Student: How does a binder grip a surface where greasy side chains lie among charged ones and exposed loop backbone?

Tutor: It has to cover the nonpolar patches while leaving the polar groups with partners or water. Our target is an HhH-GPD domain-containing protein from Bacillota.

Student: The target sequence is: MEEINKKQIYYLLISTIFHQSQNTNTTLQNSLKLVEELEKKNYVCTERELTDLFYKQVIKHRFPNKMIDYLDSMFDTLKYDFKDINNVFQVTNFIELKNNLLKFKGIGEHKAQICILKYMILQGKSIDIDDYDQMLNNCCSLDETLFREIEIIKKLSTRNTI

The starting design, a 77-residue minibinder, is: MSKKELKKEIAKLEAERDYYANLFQAVQKALFHVARTGDPDDPKAVKLFKDLMKELKILLKKYKKYKKKAEKLRAKL

In silico complex, binder last:
């Protein structure tokens, strides 16, 4: 139960890329839908296939062309820099994880730190108070939406069927 | 203030810093537990989550206060 599966890791990465300043619930639902579509394709998706998903309204986003670009870049980064998405997250410290996340187009310091917080909560791991201080300065909007987001990610470990 | 008096005051400030660091760890553990095991549709769980987040932010602020004060005095040694 404390082990994070491939679907959950893809959701963490994709939702971080998808983050926007508007309705968090809509962003979470669209991220979940995209992860479901990618799972059908065994997480291999061409730029044309991504374009189809957004233009045919299967996946809704405020900035679809930007997201297509970021997601296409995500697959290149995973392929060439990490070989396996697990290598992004299987590291020993906060700084190393942050540096890995920063290699993804569309992920800056703020988004990376939120992603790390979610990952550590899911893992049941403590964050050192000085590292948490850095994150709180950039995550001053920590609120109950995080609680719902953790629940969504948890459900991905039990929704491998259908 | 003498070096002896400075070191005594620094030790007092670092004891306060460490007190709040320990409380922070305990509250963080509780917050992460609620986040992992709670139901976000349950108003009592949401309230507990919010209260723990509020407490965590307060403890971090107090930790930083005493950390900064101790560092300022250490610069005078």
């Amino acid at each position: 139960m404390e082990e994070i599966n491939k679907k959950q890791i893809y959701y963490l990465l994709i939702s971080t890329i998808f983050h926007q300043s508007q309705n968090t619930n809509t962003t979470l639902q669209n991220s979940l839908k995209l992860v479901e579509e990618l799972e059908k394709k065994n997480y291999v998706c061409t730029e044309r296939e991504l374009t189809d998903l957004f233009y045919k309204q299967v996946i809704k986003h405020r900035f679809p062309n930007k997201m297509i670009d970021y997601l296409d870049s995500m697959f290149d980064t995973l392929k060439y820099d990490f070989k396996d998405i697990n290598n992004v997250f299987q590291v020993t410290n906060f700084i190393e994880l942050k540096n890995n996340l920063l290699k993804f187009k569309g992920i800056g310091e703020h988004k990376a730190q939120i992603c790390i917080l979610k990952y550590m909560i899911l893992q049941g791991k403590s964050i050192d108070i000085d590292d948490y201080d850095q994150m709180l300065n950039n995550c001053c909007s920590l609120d109950e939406t995080l609680f719902r987001e953790i629940e969504i990610i948890k459900k991905l470990s039990t929704r491998n069927t259908i | 203030m003498s070096k002896k008096e400075l070191k005594k005051e620094i030790a007092k400030l670092e004891a306060e810093r460490d007190y709040y660091a320990n409380l922070f760890q305990a509250v963080q553990k509780a917050l992460f537990h609620v986040a992992r095991t709670g139901d976000p549709d349950d108003p009592k769980a949401v309230k507990l989550f919010k209260d723990l987040m509020k407490e965590l932010k307060i403890l971090l602020k107090k930790y930083k206060k005493y950390k900064k004060k101790a560092e300022k005095l250490r610069a005078k040694l």

Tutor: All structures and binding outcomes here are computed, not measured. The binder meets the target with two helices and their connecting loop. Each round alters the parent, the best design so far. Residues numbered above 100 are always the target's, and the others we discuss are the binder's.

Student: Does the variant with F24->N and R36->M show enhanced affinity over the parent?

Tutor: No, predicted affinity is diminished. In the first helix, N24 keeps the contact with target I129 but loses Y132. M36 still lies against I121 but cannot donate arginine's hydrogen bond to its backbone. Either loss could matter.

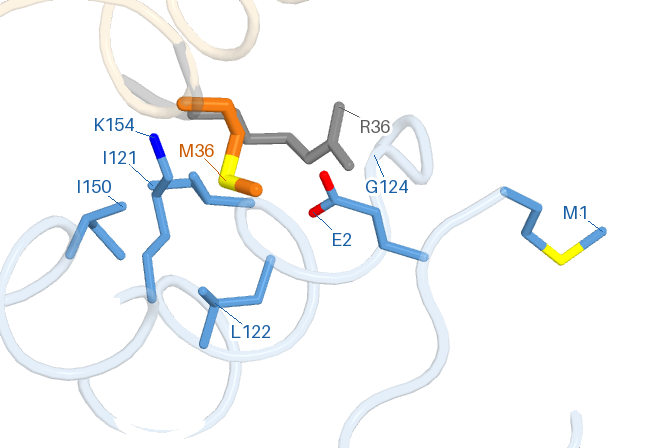
R36->M near target I121, L122 and K154, with the old side chain gray, the new one orange and target residues blue. Dashes in these pictures mark polar contacts in a single prediction; a bond that most other predictions lack is treated as absent in the text.

Student: If the binder carried F24->K, would binding get stronger?

Tutor: No, it is predicted to weaken greatly. Lysine forms a salt bridge with target D133 but abandons I129 and Y132. An exposed ion pair seems a poor trade for a ring covering that nonpolar patch.

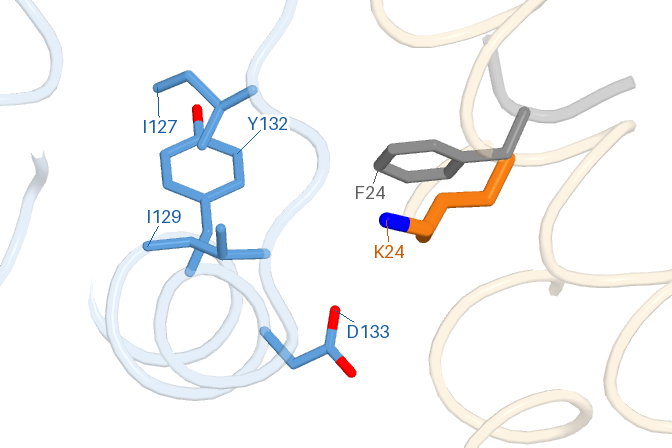
F24->K with target I129, Y132 and D133.

Student: Might the T37->W variant be expected to bind more poorly?

Tutor: No, binding should be similar, so the parent stays. Either side chain only grazes target K154, so the extra bulk finds little to cover. R36 also loses its hydrogen bond to I121, at no evident cost.

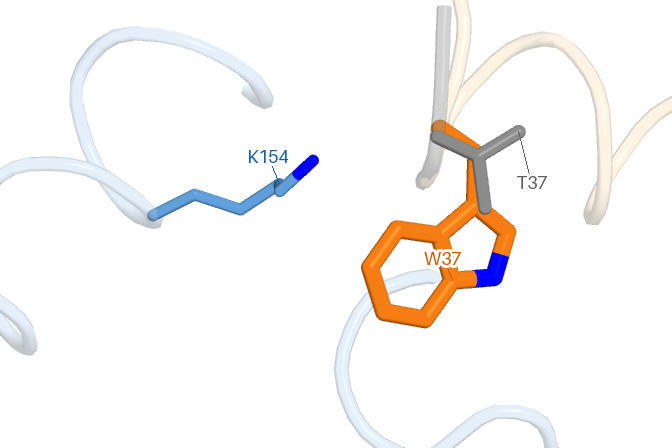
T37->W beside target K154.

Student: What's the binding outcome of P40->M, A45->Y and K64->Q?

Tutor: A predicted reduction. In the loop, M40 still touches target F147, R148 and E151, but the backbone hydrogen bond to R148 goes, as does D41's salt bridge. In the second helix, Y45 loses alanine's contact with F147, and Q64 trades a salt bridge to D133 for a hydrogen bond. We can't apportion the blame.

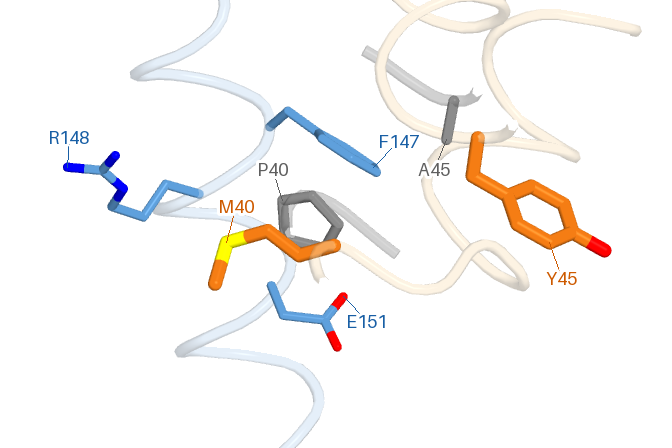
P40->M and A45->Y with target F147, R148 and E151.

Student: Rate Q25->N, Q28->M and P40->L as positive, negative or null for affinity.

Tutor: Negative, the predictions say. N25 gains a hydrogen bond to the backbone of target I129, while M28 gives up one to I127 and rests on Y132. With L40, the loop again loses both polar links to R148. Proline's rigidity may help position them.

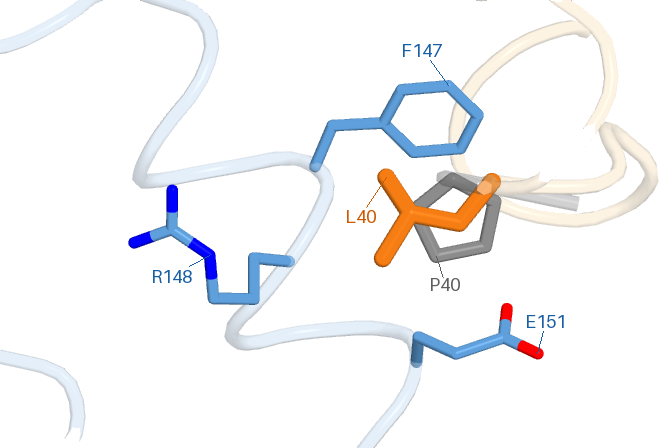
P40->L with target F147, R148 and E151.

Student: Does D41->E enhance affinity?

Tutor: No, predicted affinity is comparable, and we keep aspartate. Both acids pair with target R148, so the charge apparently tolerates a longer tether.

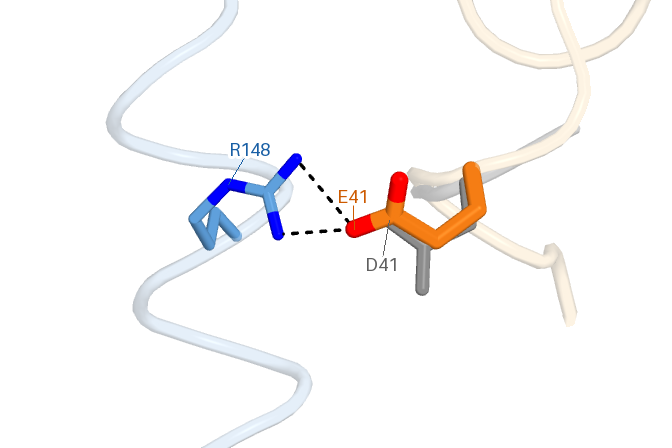
D41->E with target R148.

Student: With V34->A, A45->L and K67->L, would binding get stronger?

Tutor: No, it is expected to weaken. Position 34 still only brushes target F147, and L45 touches that ring as alanine does. The clearest loss is the salt bridge from K67 to D130, which leucine cannot make, though this round doesn't isolate it.

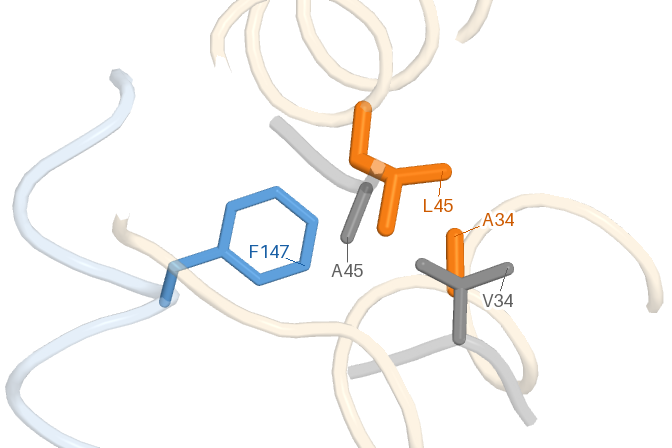
A45->L and V34->A around target F147.

Student: Might F32->G, P40->D and V46->S make binding poorer?

Tutor: Yes, poorer binding is expected. F32, in the first helix, lies against target L117, I121, K125 and I127, and glycine gives up nearly all of that. D40 takes over the salt bridge to R148 from D41 but sits near the like-charged E151. S46 puts a polar group against F147. Any of these could hurt.

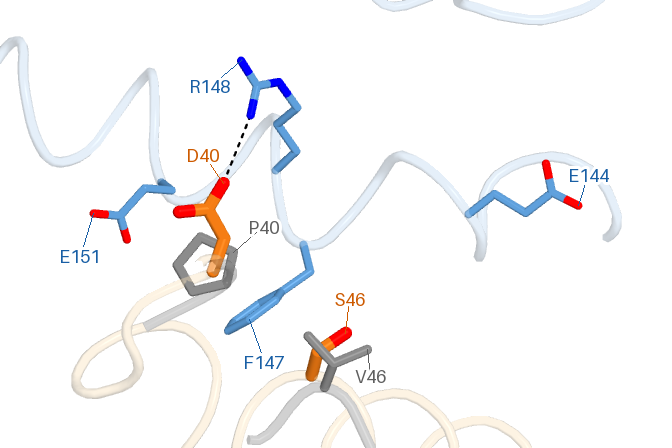
P40->D and V46->S with target F147, R148 and E151.

Student: What's the outcome of K64->R?

Tutor: A predicted improvement, and this becomes the parent. Both residues lie against target D133 and form a salt bridge with it, so the contacts don't explain the gain. Arginine's flat, forked tip may engage the carboxylate better.

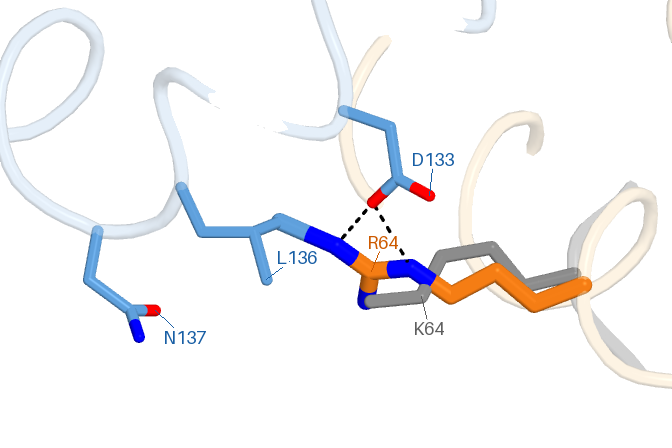
K64->R with target D133, L136 and N137.

Student: How would you rate R36->F, G38->A and L60->R?

Tutor: Most likely null for predicted affinity, so none is kept. F36 stays against target I121 without the hydrogen bond, and A38 makes no lasting contact. R60, in the second helix, still touches I129 and adds a salt bridge to D133. Gains and losses may cancel.

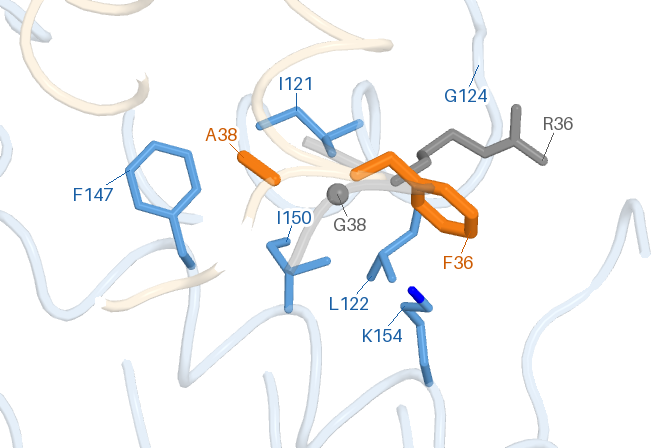
R36->F and G38->A with target I121, F147 and K154.

Student: Do F24->Y and K57->W enhance affinity?

Tutor: No, it is diminished in the prediction. Y24 keeps target I129 and Y132 and adds a hydrogen bond to the I127 backbone. W57 keeps lysine's contact with C140 and adds N138. The contacts offer no explanation, and a reminder that more of them need not be better.

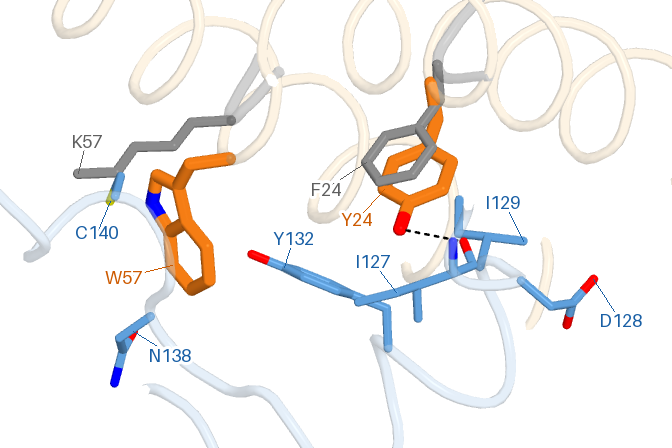
F24->Y and K57->W with target I127, I129, Y132, N138 and C140.

Student: If the binder carried F32->K and M53->A, would it bind more strongly?

Tutor: No, predicted binding stays about the same, and so does the parent. K32 leaves target L117 and I127 but hydrogen-bonds to S126 and the K125 backbone. In the second helix, A53 touches L142, whereas methionine touches C140.

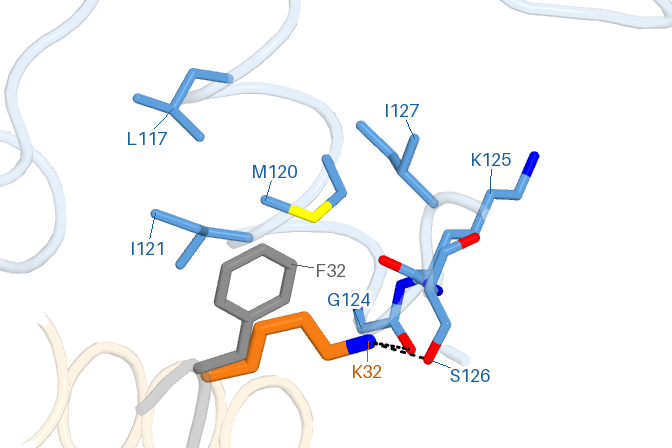
F32->K with target L117, I121, K125, S126 and I127.

Student: Might F32->K alone be expected to bind more poorly?

Tutor: Yes, far more poorly in the prediction. Lysine makes similar hydrogen bonds, which apparently don't repay the lost nonpolar contact. This variant differs from the previous one only at position 53, so M53->A is predicted to help, at least alongside K32. Perhaps the smaller side chain lets the helix settle against L142.

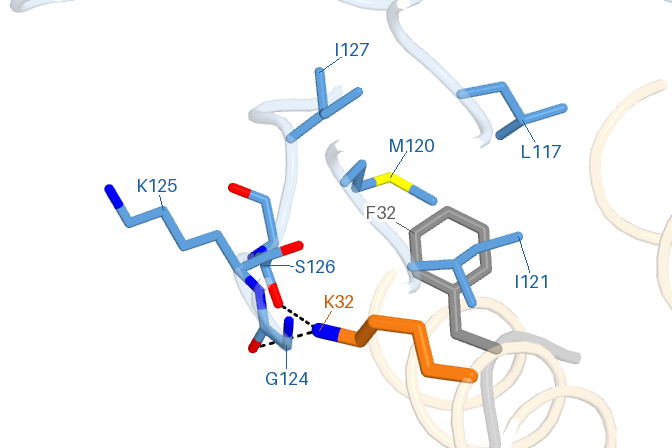
F32->K with target I121, G124, K125 and S126.

Student: What comes of V46->L and F49->Y?

Tutor: A predicted improvement, and both pass into the parent. In the second helix, L46 covers target E144 and F147, as valine does, with a larger side chain. Y49 lets go of L146 but stays against D143 and F147, and gains a hydrogen bond to the D143 backbone. Either substitution could be responsible.

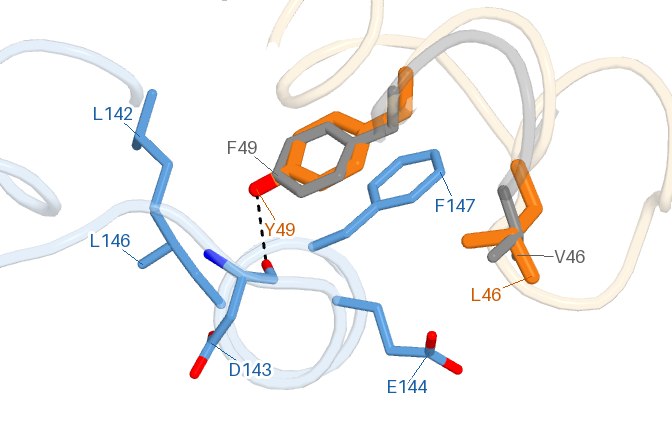
F49->Y and V46->L with target D143, E144, L146 and F147.

Student: Rate F32->I, L52->F and M53->A for affinity.

Tutor: Positive, by prediction, and all three are carried forward. I32 remains nonpolar and holds target I121, exchanging L117 and I127 for M120, G124 and S126. Nearby, Q25 gains hydrogen bonds to S126 and the I129 backbone. A53 again finds L142, while position 52 has no stable target contact before or after. Alanine's earlier showing suggests it contributes, but the credit belongs to the set.

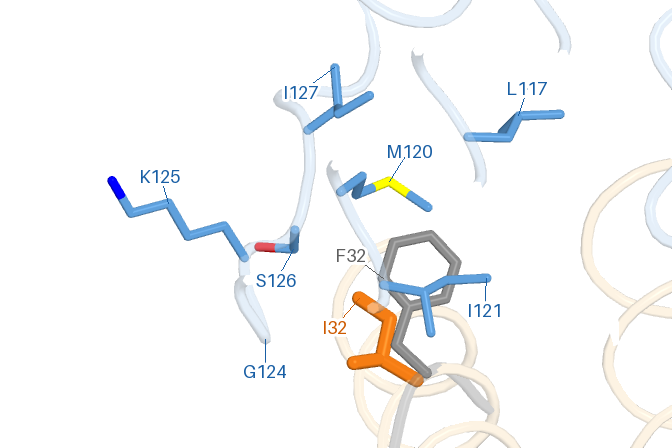
F32->I with target M120, I121, G124 and S126.

Student: Does the variant with K4->A, D39->S and L48->A show enhanced affinity?

Tutor: No, it is predicted to be comparable and isn't kept. Positions 4 and 48 make no sustained contact with the target. In the loop, S39 gains a hydrogen bond to E151, but P40 loses its own to R148, plausibly an even exchange.

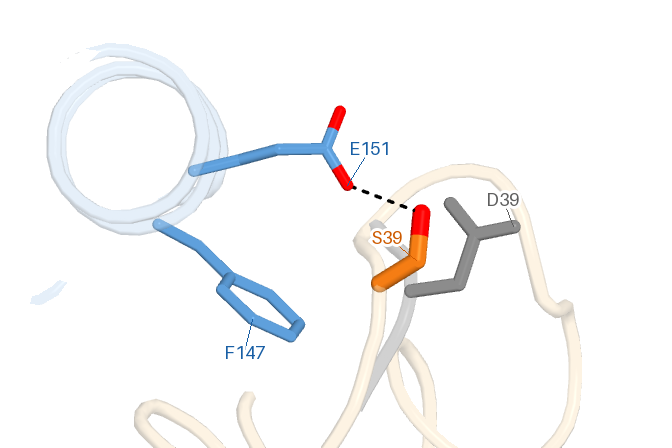
D39->S with target F147 and E151.

Student: Would F24->L, L56->F and R64->Q strengthen binding?

Tutor: No, modelled binding weakens instead. L24 loses target Y132, although F56 now reaches it from the second helix. Q64 hydrogen-bonds to D133 but lacks the salt bridge and the bond to N137 that arginine makes in this parent. Both losses echo earlier rounds, though neither is isolated here.

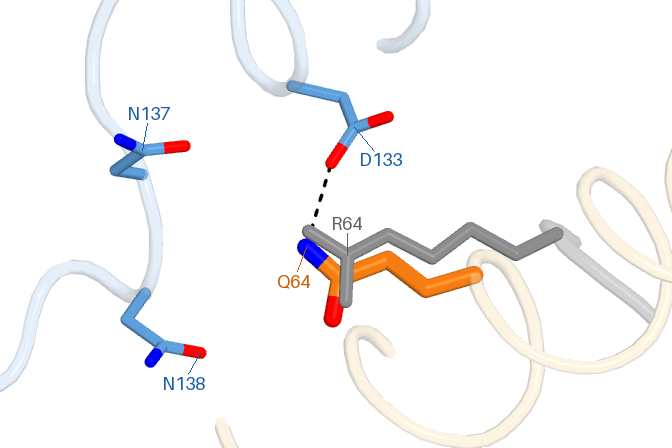
R64->Q with target D133 and N137.

Student: Might A21->V, Q28->R and D41->Q be expected to weaken binding?

Tutor: Yes, much poorer binding is expected. In the first helix, V21 is nearly out of touch with target I129, which alanine nestles against. R28 keeps the bond to the I127 backbone and adds one to S126, while Q25 loses its bonds to S126 and I129. Neutral Q41 forfeits the salt bridge to R148. Crowding and lost charge pairing may both contribute.

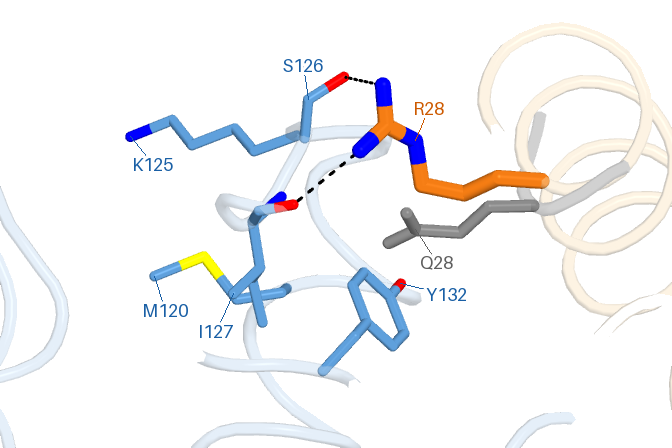
Q28->R with target S126, I127 and Y132.

Student: Which design comes out best overall?

Tutor: The one carrying F32->I, V46->L, F49->Y, L52->F, M53->A and K64->R. It is predicted to bind far better than the start, with a confidently modelled interface.

Its sequence is: MSKKELKKEIAKLEAERDYYANLFQAVQKALIHVARTGDPDDPKALKLYKDFAKELKILLKKYRKYKKKAEKLRAKL

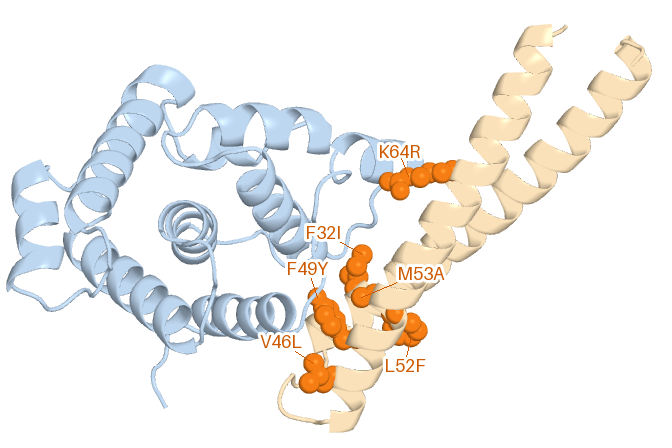
The final complex, with the target pale blue, the binder pale orange and side chains that differ from the start as orange spheres.

Student: So what does this target want from a binder?

Tutor: The predictions favor nonpolar cover with well-placed polar partners around it. Binder F24 covers target I129 and Y132, helped by L60 and a small A21. A nonpolar residue at 32 meets I121, a small one at 53 meets L142, and L46 and Y49 cover F147. Q25, Q28 and Y49 offer hydrogen bonds to the target's backbone, as does R36, though that bond seems more dispensable.

Among the charges, they favor arginine at 64 for D133, lysine at 67 for D130, and an acid at 41 for R148, with P40 beside it. Several of these preferences rest on grouped substitutions and remain tentative. The clearest thing to avoid is lysine in place of the nonpolar side chain at 24 or 32. Designs that drop the salt bridges or replace P40 also fare worse, and added bulk at 37 brings no predicted benefit.